User: How does this antibody Fv sit on its target, a cold shock domain-containing protein from Gammaproteobacteria?

Starting design: VH: QVQLVQSGAEVRKPGASVKVSCKASGDTFSKSDFSWVRQAPGQGLEWMGSIYPFIGKVAYAQKFQGRVTITADESTSTAYMELSSLRSEDTAIYYCARSNYRDSPFDSWGKGTLVTVSS VL: DIQMTQSPSTLSASIGDRVTITCRASEGVKDELAWYQQKPGKAPKLLIYKGSRLDSGAPSRFSGSGSGTDFTLTISSLQPDDFATYYCQQHLFFRSTFGGGTKLEIK

Target: MQRGDEYQPSDNLGGGEKTGSISDMVYSKGYGFIYSPGFDDNIFFHASGVEDNLFNDLHEGMDVCFSVERGNRGLVATGVKKV

Folding the sequences together gives this model.
């Protein structure tokens, strides 16, 4: 493996804190989606990506802040919390 | 419109296995989770299990754990349910049902597959 | 698994009646409850989801209420097409349970 094949920090889509509102809560499946104006599609988040294990306290329409990462199936929100 | 086309009726002897297929039409497979629900003659609906391809998960009802296997094949847009160690009380209509991955309810149902287990 | 107790098991009613059917969960299920209608020889049909949201294919005389453990399906004015069996279903956290069903018959 050449050194040039190593992970580059610039491949990380997540930067500073983002804000948005919860568009969907899918309690049956343990995930939800966030609308954020800077993104073409709503952003998936899993219950494990919600701070302080507060997934069950989140509701559609709530304002949240979060970080964005690239997952296997697209962008993923992490560090999700109510603002 | 989402259509779910199930495989044809099956007859099996006790102790055998059966595998029922459910083909999703249109562009729905990649956005769908699939569930299997059975109904014995004169009885109510009984959830057997669900597969959630979007997140790579399968869940089974406690009653069927160890006898049922639910799989999905994206290349053929088909979900499968296999029930092993069949008994006469497994005689039922087996439905596949679909939910949108952004949602929870079973908004589309197949027409059902009759499985008859007789000695 | 969460148990769903549906009542009554059979209900006789006349055209034009207001009908209510109840469903109780053994544990809180939030609003993750759906109602289905099934006619003899046919697959179930979705009526209500998330406890109270009417499916676009369901007549407006159907309504749902409740959250947590206690849920109600209401038909405001019974029509001939409404004689069928009704099932509630919880679908919290990857798992699901149906109620025992309510057969709605002509009085």
């Amino acid at each position: 493996m050449q050194r040039g094949d190593e992970y580059q920090p610039s491949d990380n889509l997540g930067g500073g804190e983002k804000t948005g509102s919860i568009s969907d809560m899918v309690y049956s499946k343990g995930y939800g989606f966030i609308y954020s104006p800077g993104f073409d599609d709503n952003i998936f988040f899993h219950a494990s990506g919600v701070e302080d294990n507060l997934f069950n306290d989140l509701h559609e329409g709530m304002d949240v802040c979060f970080s964005v990462e690239r997952g296997n199936r697209g962008l993923v929100a992490t560090g999700v919390k109510k603002v | 419109q989402v259509q779910l086309v199930q495989s044809g009726a099956e007859v099996r002897k006790p102790g055998a296995s059966v595998k029922v297929s459910c083909k999703a039409s249109g562009d729905t497979f990649s956005k769908s989770d699939f569930s299997w629900v059975r109904q014995a003659p004169g009885q109510g609906l009984e959830w057997m299990g669900s597969i959630y391809p979007f997140i790579g998960k399968v869940a089974y009802a406690q009653k069927f754990q160890g006898r049922v296997t639910i799989t999905a094949d994206e290349s053929t847009s088909t979900a499968y349910m296999e029930l092993s160690s069949l008994r006469s009380e497994d005689t039922a209509i087996y439905y596949c049902a679909r939910s949108n991955y952004r949602d929870s309810p079973f908004d589309s149902w197949g027409k059902g597959t009759l499985v008859t287990v007789s000695s | 698994d969460i148990q769903m107790t549906q009542s009554p098991s059979t209900l006789s009613a006349s055209i034009g009646d207001r009908v209510t059917i109840t469903c109780r969960a053994s544990e809180g299920v939030k609003d993750e409850l759906a109602w289905y209608q099934q006619k003899p020889g046919k697959a179930p049909k979705l009526l209500i989801y998330k406890g109270s949201r009417l499916d676009s294919g369901a007549p407006s005389r159907f309504s749902g209420s409740g959250s947590g453990t206690d849920f109600t399906l209401t038909i405001s004015s019974l029509q001939p097409d409404d004689f069928a069996t009704y099932y509630c279903q919880q679908h919290l956290f990857f798992r699901s349970t149906f109620g025992g069903g309510t057969k709605l018959e002509i009085k």

Model: Every structure and binding effect here is computed, not measured. Numbering runs sequentially along the heavy chain (HC) and light chain (LC).

The HC surrounds target K29: D33 forms a salt bridge, S99 a hydrogen bond, and Y52 lies alongside. HC F54, I55, Y101 and R102 cover the target's aromatic patch of Y31, F33 and F44. The LC mainly meets target Y27 and S28.

User: What does LC S96F do?

Model: It comes out far ahead in the prediction and becomes the incumbent, the design that further substitutions build on. The serine has no stable contact, whereas phenylalanine rests against target S28, plausibly filling a gap. LC L92 takes over from LC F93 in bonding to that residue's backbone, and hydrogen bonds to target Y27 and M25 disappear.

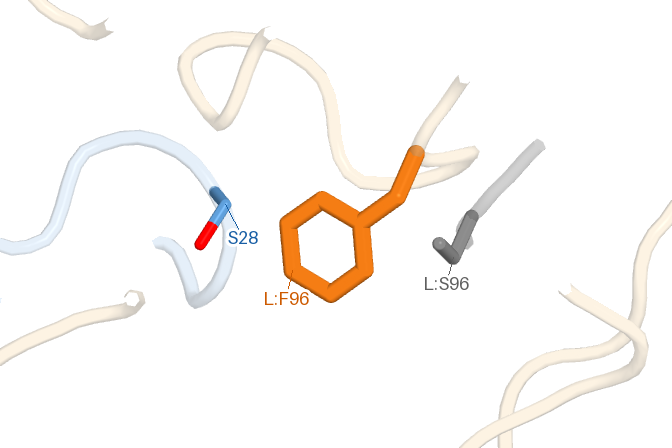
LC S96F beside target S28, with the old side chain gray, the new orange and the target blue. These views use one predicted model apiece and draw its polar contacts as dashes; some don't hold up in repeat predictions, and the text doesn't count them.

User: And HC D33A and F54L with LC K30H?

Model: This candidate ranks far lower, with no reliable pose. It removes the salt bridge to target K29, the ring on the aromatic patch and the lysine touching target Y27 and N56. Any of these losses could matter.

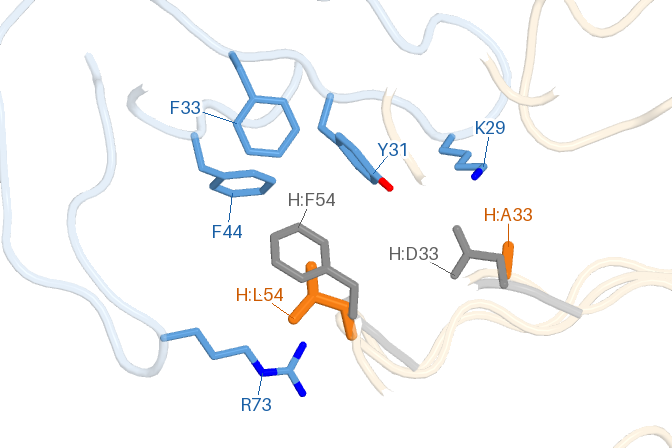
HC F54L and D33A overlaid on the incumbent's pose, near target K29, Y31, F33 and F44.

User: What about HC G56R with LC E32Q and F94L?

Model: It is inferior by the score. Both LC positions keep their contacts, but arginine replaces a noncontacting glycine and brings positive charge near target R73, suggesting repulsion. HC I55 also loses target F44.

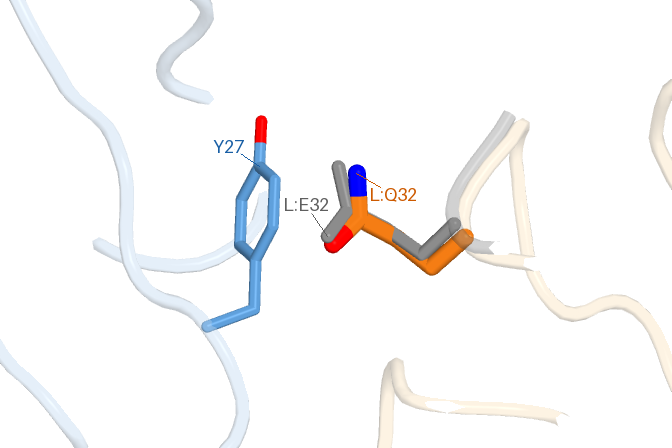
LC E32Q beside target Y27.

User: How does HC Y52F fare?

Model: It is predicted to be very damaging. Either ring lies against target K29, so that contact does not explain it. Elsewhere, LC F93 gains contacts, while LC R53 loses its salt bridge to target E60 and LC L92 its bond to target S28. Removing the hydroxyl may shift how the Fv sits.

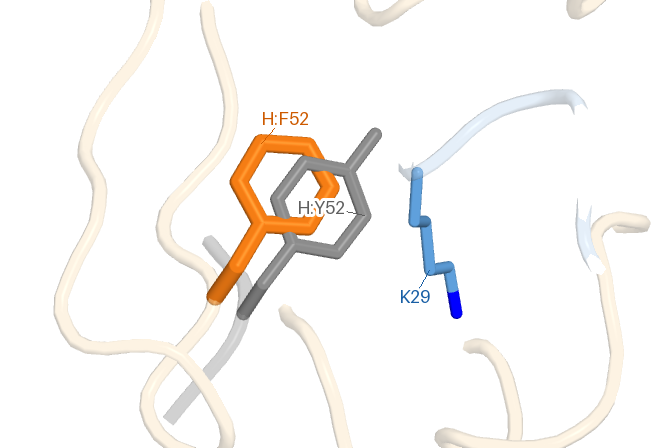
HC Y52F beside target K29.

User: What of HC S99F and S104A with LC F94S?

Model: The candidate falls far behind and cannot be placed with confidence. LC F94 only grazes the target, but the HC serines hydrogen-bond to target K29 and S28. Losing their hydroxyls while adding bulk may disrupt this polar site.

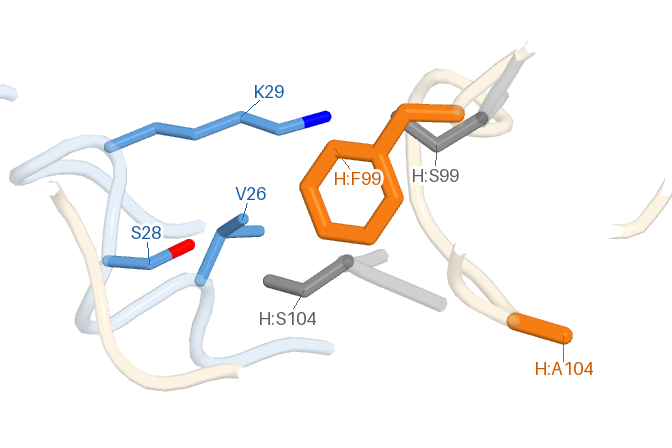
HC S99F and S104A overlaid on the incumbent's pose, near target V26, S28 and K29.

User: And HC I55L and R102Y with LC L92F?

Model: These are predicted to be tolerated, ranking about level, so the incumbent stays. HC Y102 keeps target F33 but gives up the salt bridge to target D24. HC L55 trades target F44 for K29, HC F54 loses target F33, and LC F92 preserves the leucine's contacts.

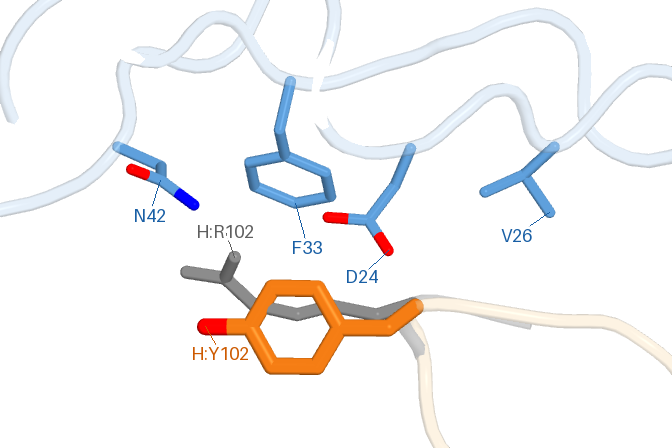
HC R102Y near target D24 and F33.

User: What happens with HC S99I, Y101N and R102G?

Model: They rank far lower, and no dependable pose emerges. The original residues bond to target K29, Y31 and D24, and the latter two cover target F33. Stripping that cover or crowding the target lysine could be responsible.

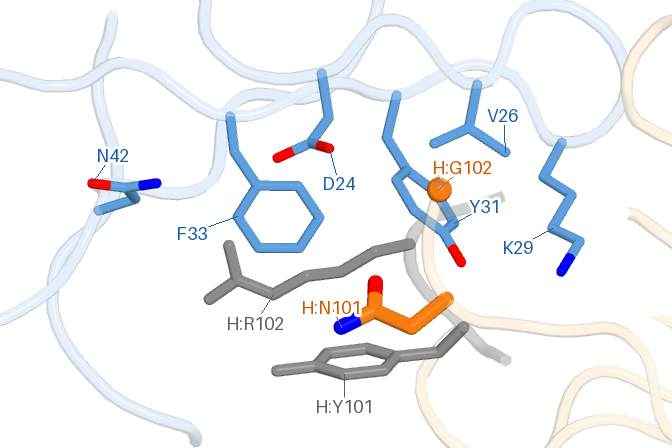
HC Y101N and R102G overlaid on the incumbent's pose, near target D24, Y31 and F33.

User: How about HC P53N and R102K with LC L92I?

Model: This set is superior by the score and becomes the incumbent. Lysine still lies against target D24 and F33, without arginine's salt bridge. Asparagine loses proline's backbone bond to target R73, and isoleucine retains target Y27 and S28. These contacts do not explain the gain.

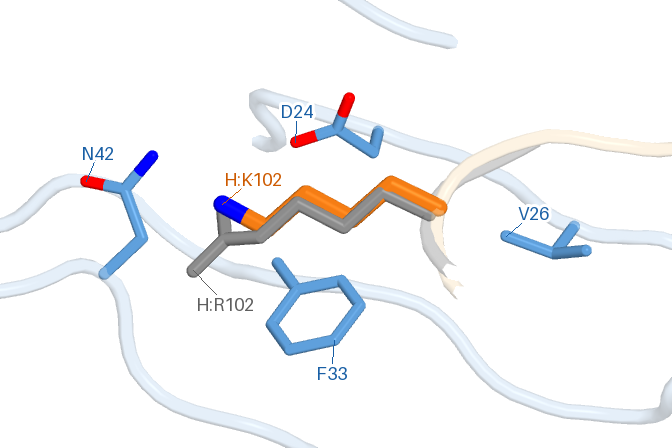
HC R102K near target D24 and F33.

User: And HC F54V and S104G with LC F94I?

Model: The prediction puts them far behind, with the pose uncertain. Valine probably cannot span the aromatic patch as phenylalanine does, and glycine lacks the hydroxyl that bonds to target S28. LC F94 has little contact to lose, though no substitution is isolated.

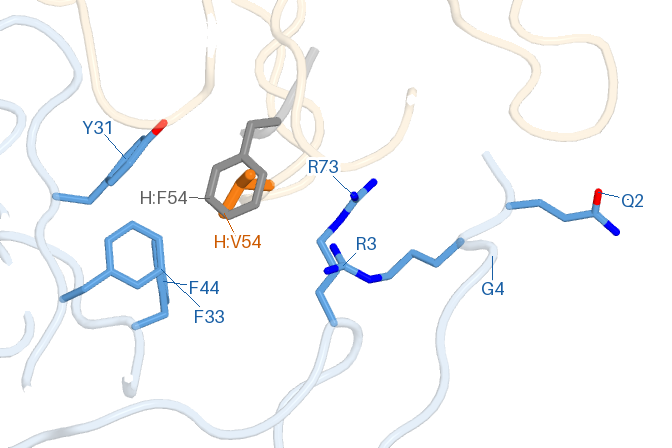
HC F54V near target Y31, F33, F44 and R73.

User: What about HC D103S with LC F93E and F94L?

Model: The ranking is essentially unchanged, and the incumbent stays. HC S103 keeps the backbone bond to target K29, and LC position 93 still only brushes target S28. LC L94 settles against that serine as LC F96 leaves it, perhaps an even exchange, while LC K50 regains target M25.

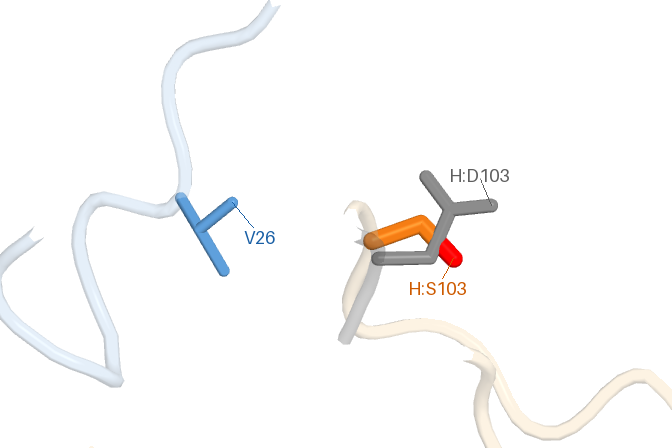
HC D103S beside target V26.

User: How do HC K31R, N53D and F54W fare?

Model: They rank lower. HC position 31 stays off the target, and HC D53 just reaches target R73. Tryptophan keeps target Y31 and F44 and adds a backbone bond to R73, but loses F33, so the larger ring may fit the patch less well.

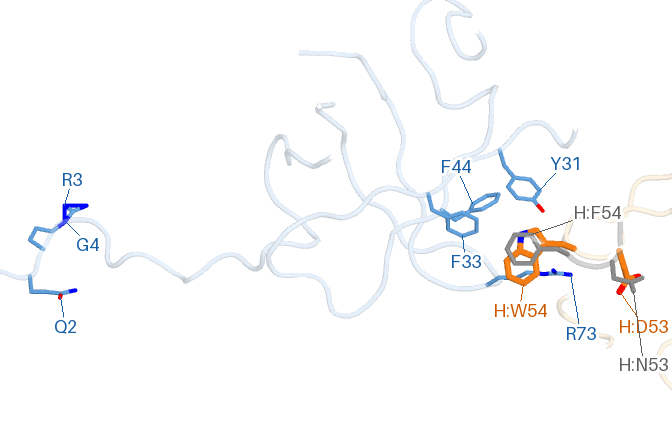
HC F54W and N53D near target Y31, F33, F44 and R73.

User: And HC N53D and S99K with LC F96D?

Model: Together they are predicted to be highly damaging, leaving no trustworthy pose. HC N53 has no lasting contact to lose. However, lysine replaces a hydrogen-bond partner of target K29 with a like charge, and aspartate removes the ring against target S28. Both are plausible causes.

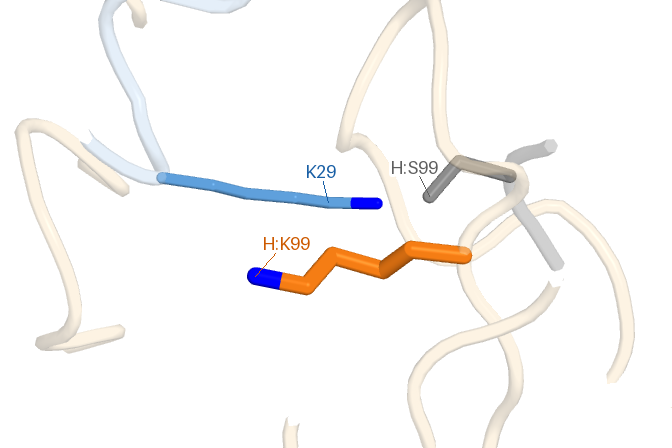
HC S99K beside target K29.

User: What of HC N100H and D103S with LC H91Y?

Model: This candidate comes out ahead and is the new incumbent. Both HC positions still bond to target K29 through their backbones, which may leave their side chains free to vary. LC position 91 skims target S28 before and after, so the contacts give no clear reason for the improvement.

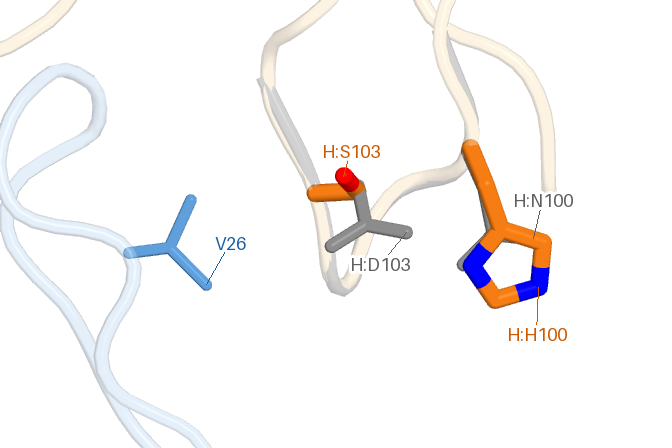
HC D103S and N100H near target V26.

User: How about HC V58T and S104A with LC F94L?

Model: By the score, it is inferior. HC position 58 remains out of contact and LC L94 sits more fully against target S28, but alanine forfeits the hydrogen bond to that serine, a likely cost. HC D33 also fits less closely against target K29.

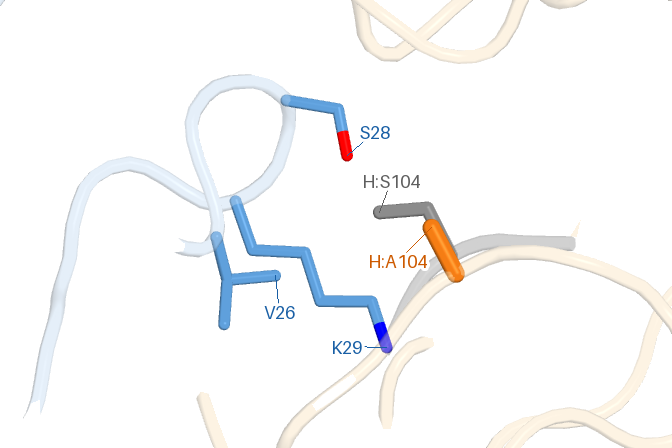
HC S104A near target V26, S28 and K29.

User: What does HC S103D do alone?

Model: Restoring aspartate ranks lower. The backbone bond to target K29 persists, so the preference for serine apparently lies in the side chain. A charge may be costly to shield from water here.

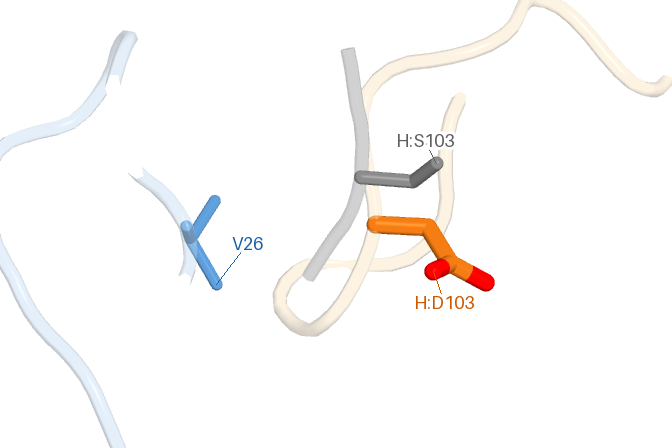
HC S103D beside target V26.

User: And HC Y52F with LC Y91D and F94L?

Model: It comes out behind in the prediction. Both LC positions go from glancing contact to hydrogen bonding with target S28, and LC L94 joins HC F52 against target K29. Added contacts evidently do not ensure a gain. HC Y52F is a suspect, given its earlier result alone.

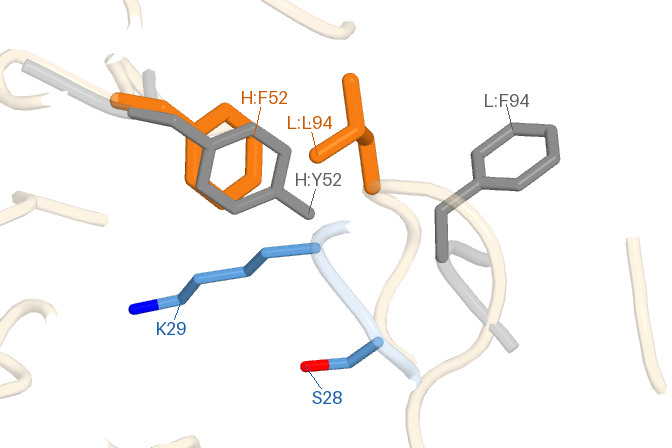
HC Y52F and LC F94L near target S28 and K29.

User: Which design ranks highest overall?

Model: The incumbent carrying HC P53N, N100H, R102K and D103S with LC H91Y, L92I and S96F. It ranks far above the start and has a confidently predicted interface.

Final design: VH: QVQLVQSGAEVRKPGASVKVSCKASGDTFSKSDFSWVRQAPGQGLEWMGSIYNFIGKVAYAQKFQGRVTITADESTSTAYMELSSLRSEDTAIYYCARSHYKSSPFDSWGKGTLVTVSS VL: DIQMTQSPSTLSASIGDRVTITCRASEGVKDELAWYQQKPGKAPKLLIYKGSRLDSGAPSRFSGSGSGTDFTLTISSLQPDDFATYYCQQYIFFRFTFGGGTKLEIK

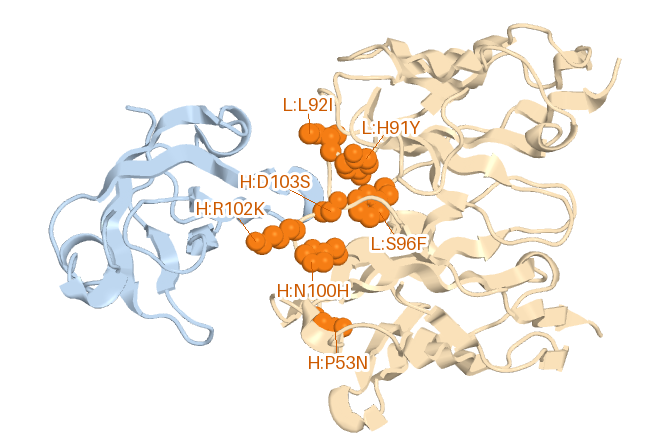
The final complex, with the target pale blue, the binder pale orange and substituted side chains as orange spheres.

User: What does this target want from a binder?

Model: The predictions favor enclosing target K29 with an acid at HC 33, tyrosine at HC 52 and a small hydrogen-bonding residue at HC 99. For target S28, they favor serine at HC 104 and phenylalanine at LC 96, with a hydrophobic LC 92 against target Y27. The aromatic patch appears best covered by HC F54, I55 and Y101, while HC 102 accepts several large side chains and needs no salt bridge.

Single substitutions support LC F96, HC Y52 and HC S103; the rest is inferred from contacts and combined changes. The predictions argue against aspartate at HC 103, bulk at HC 99, resizing HC F54, removing the hydroxyl at HC 52 or 104, and placing positive charge near target R73.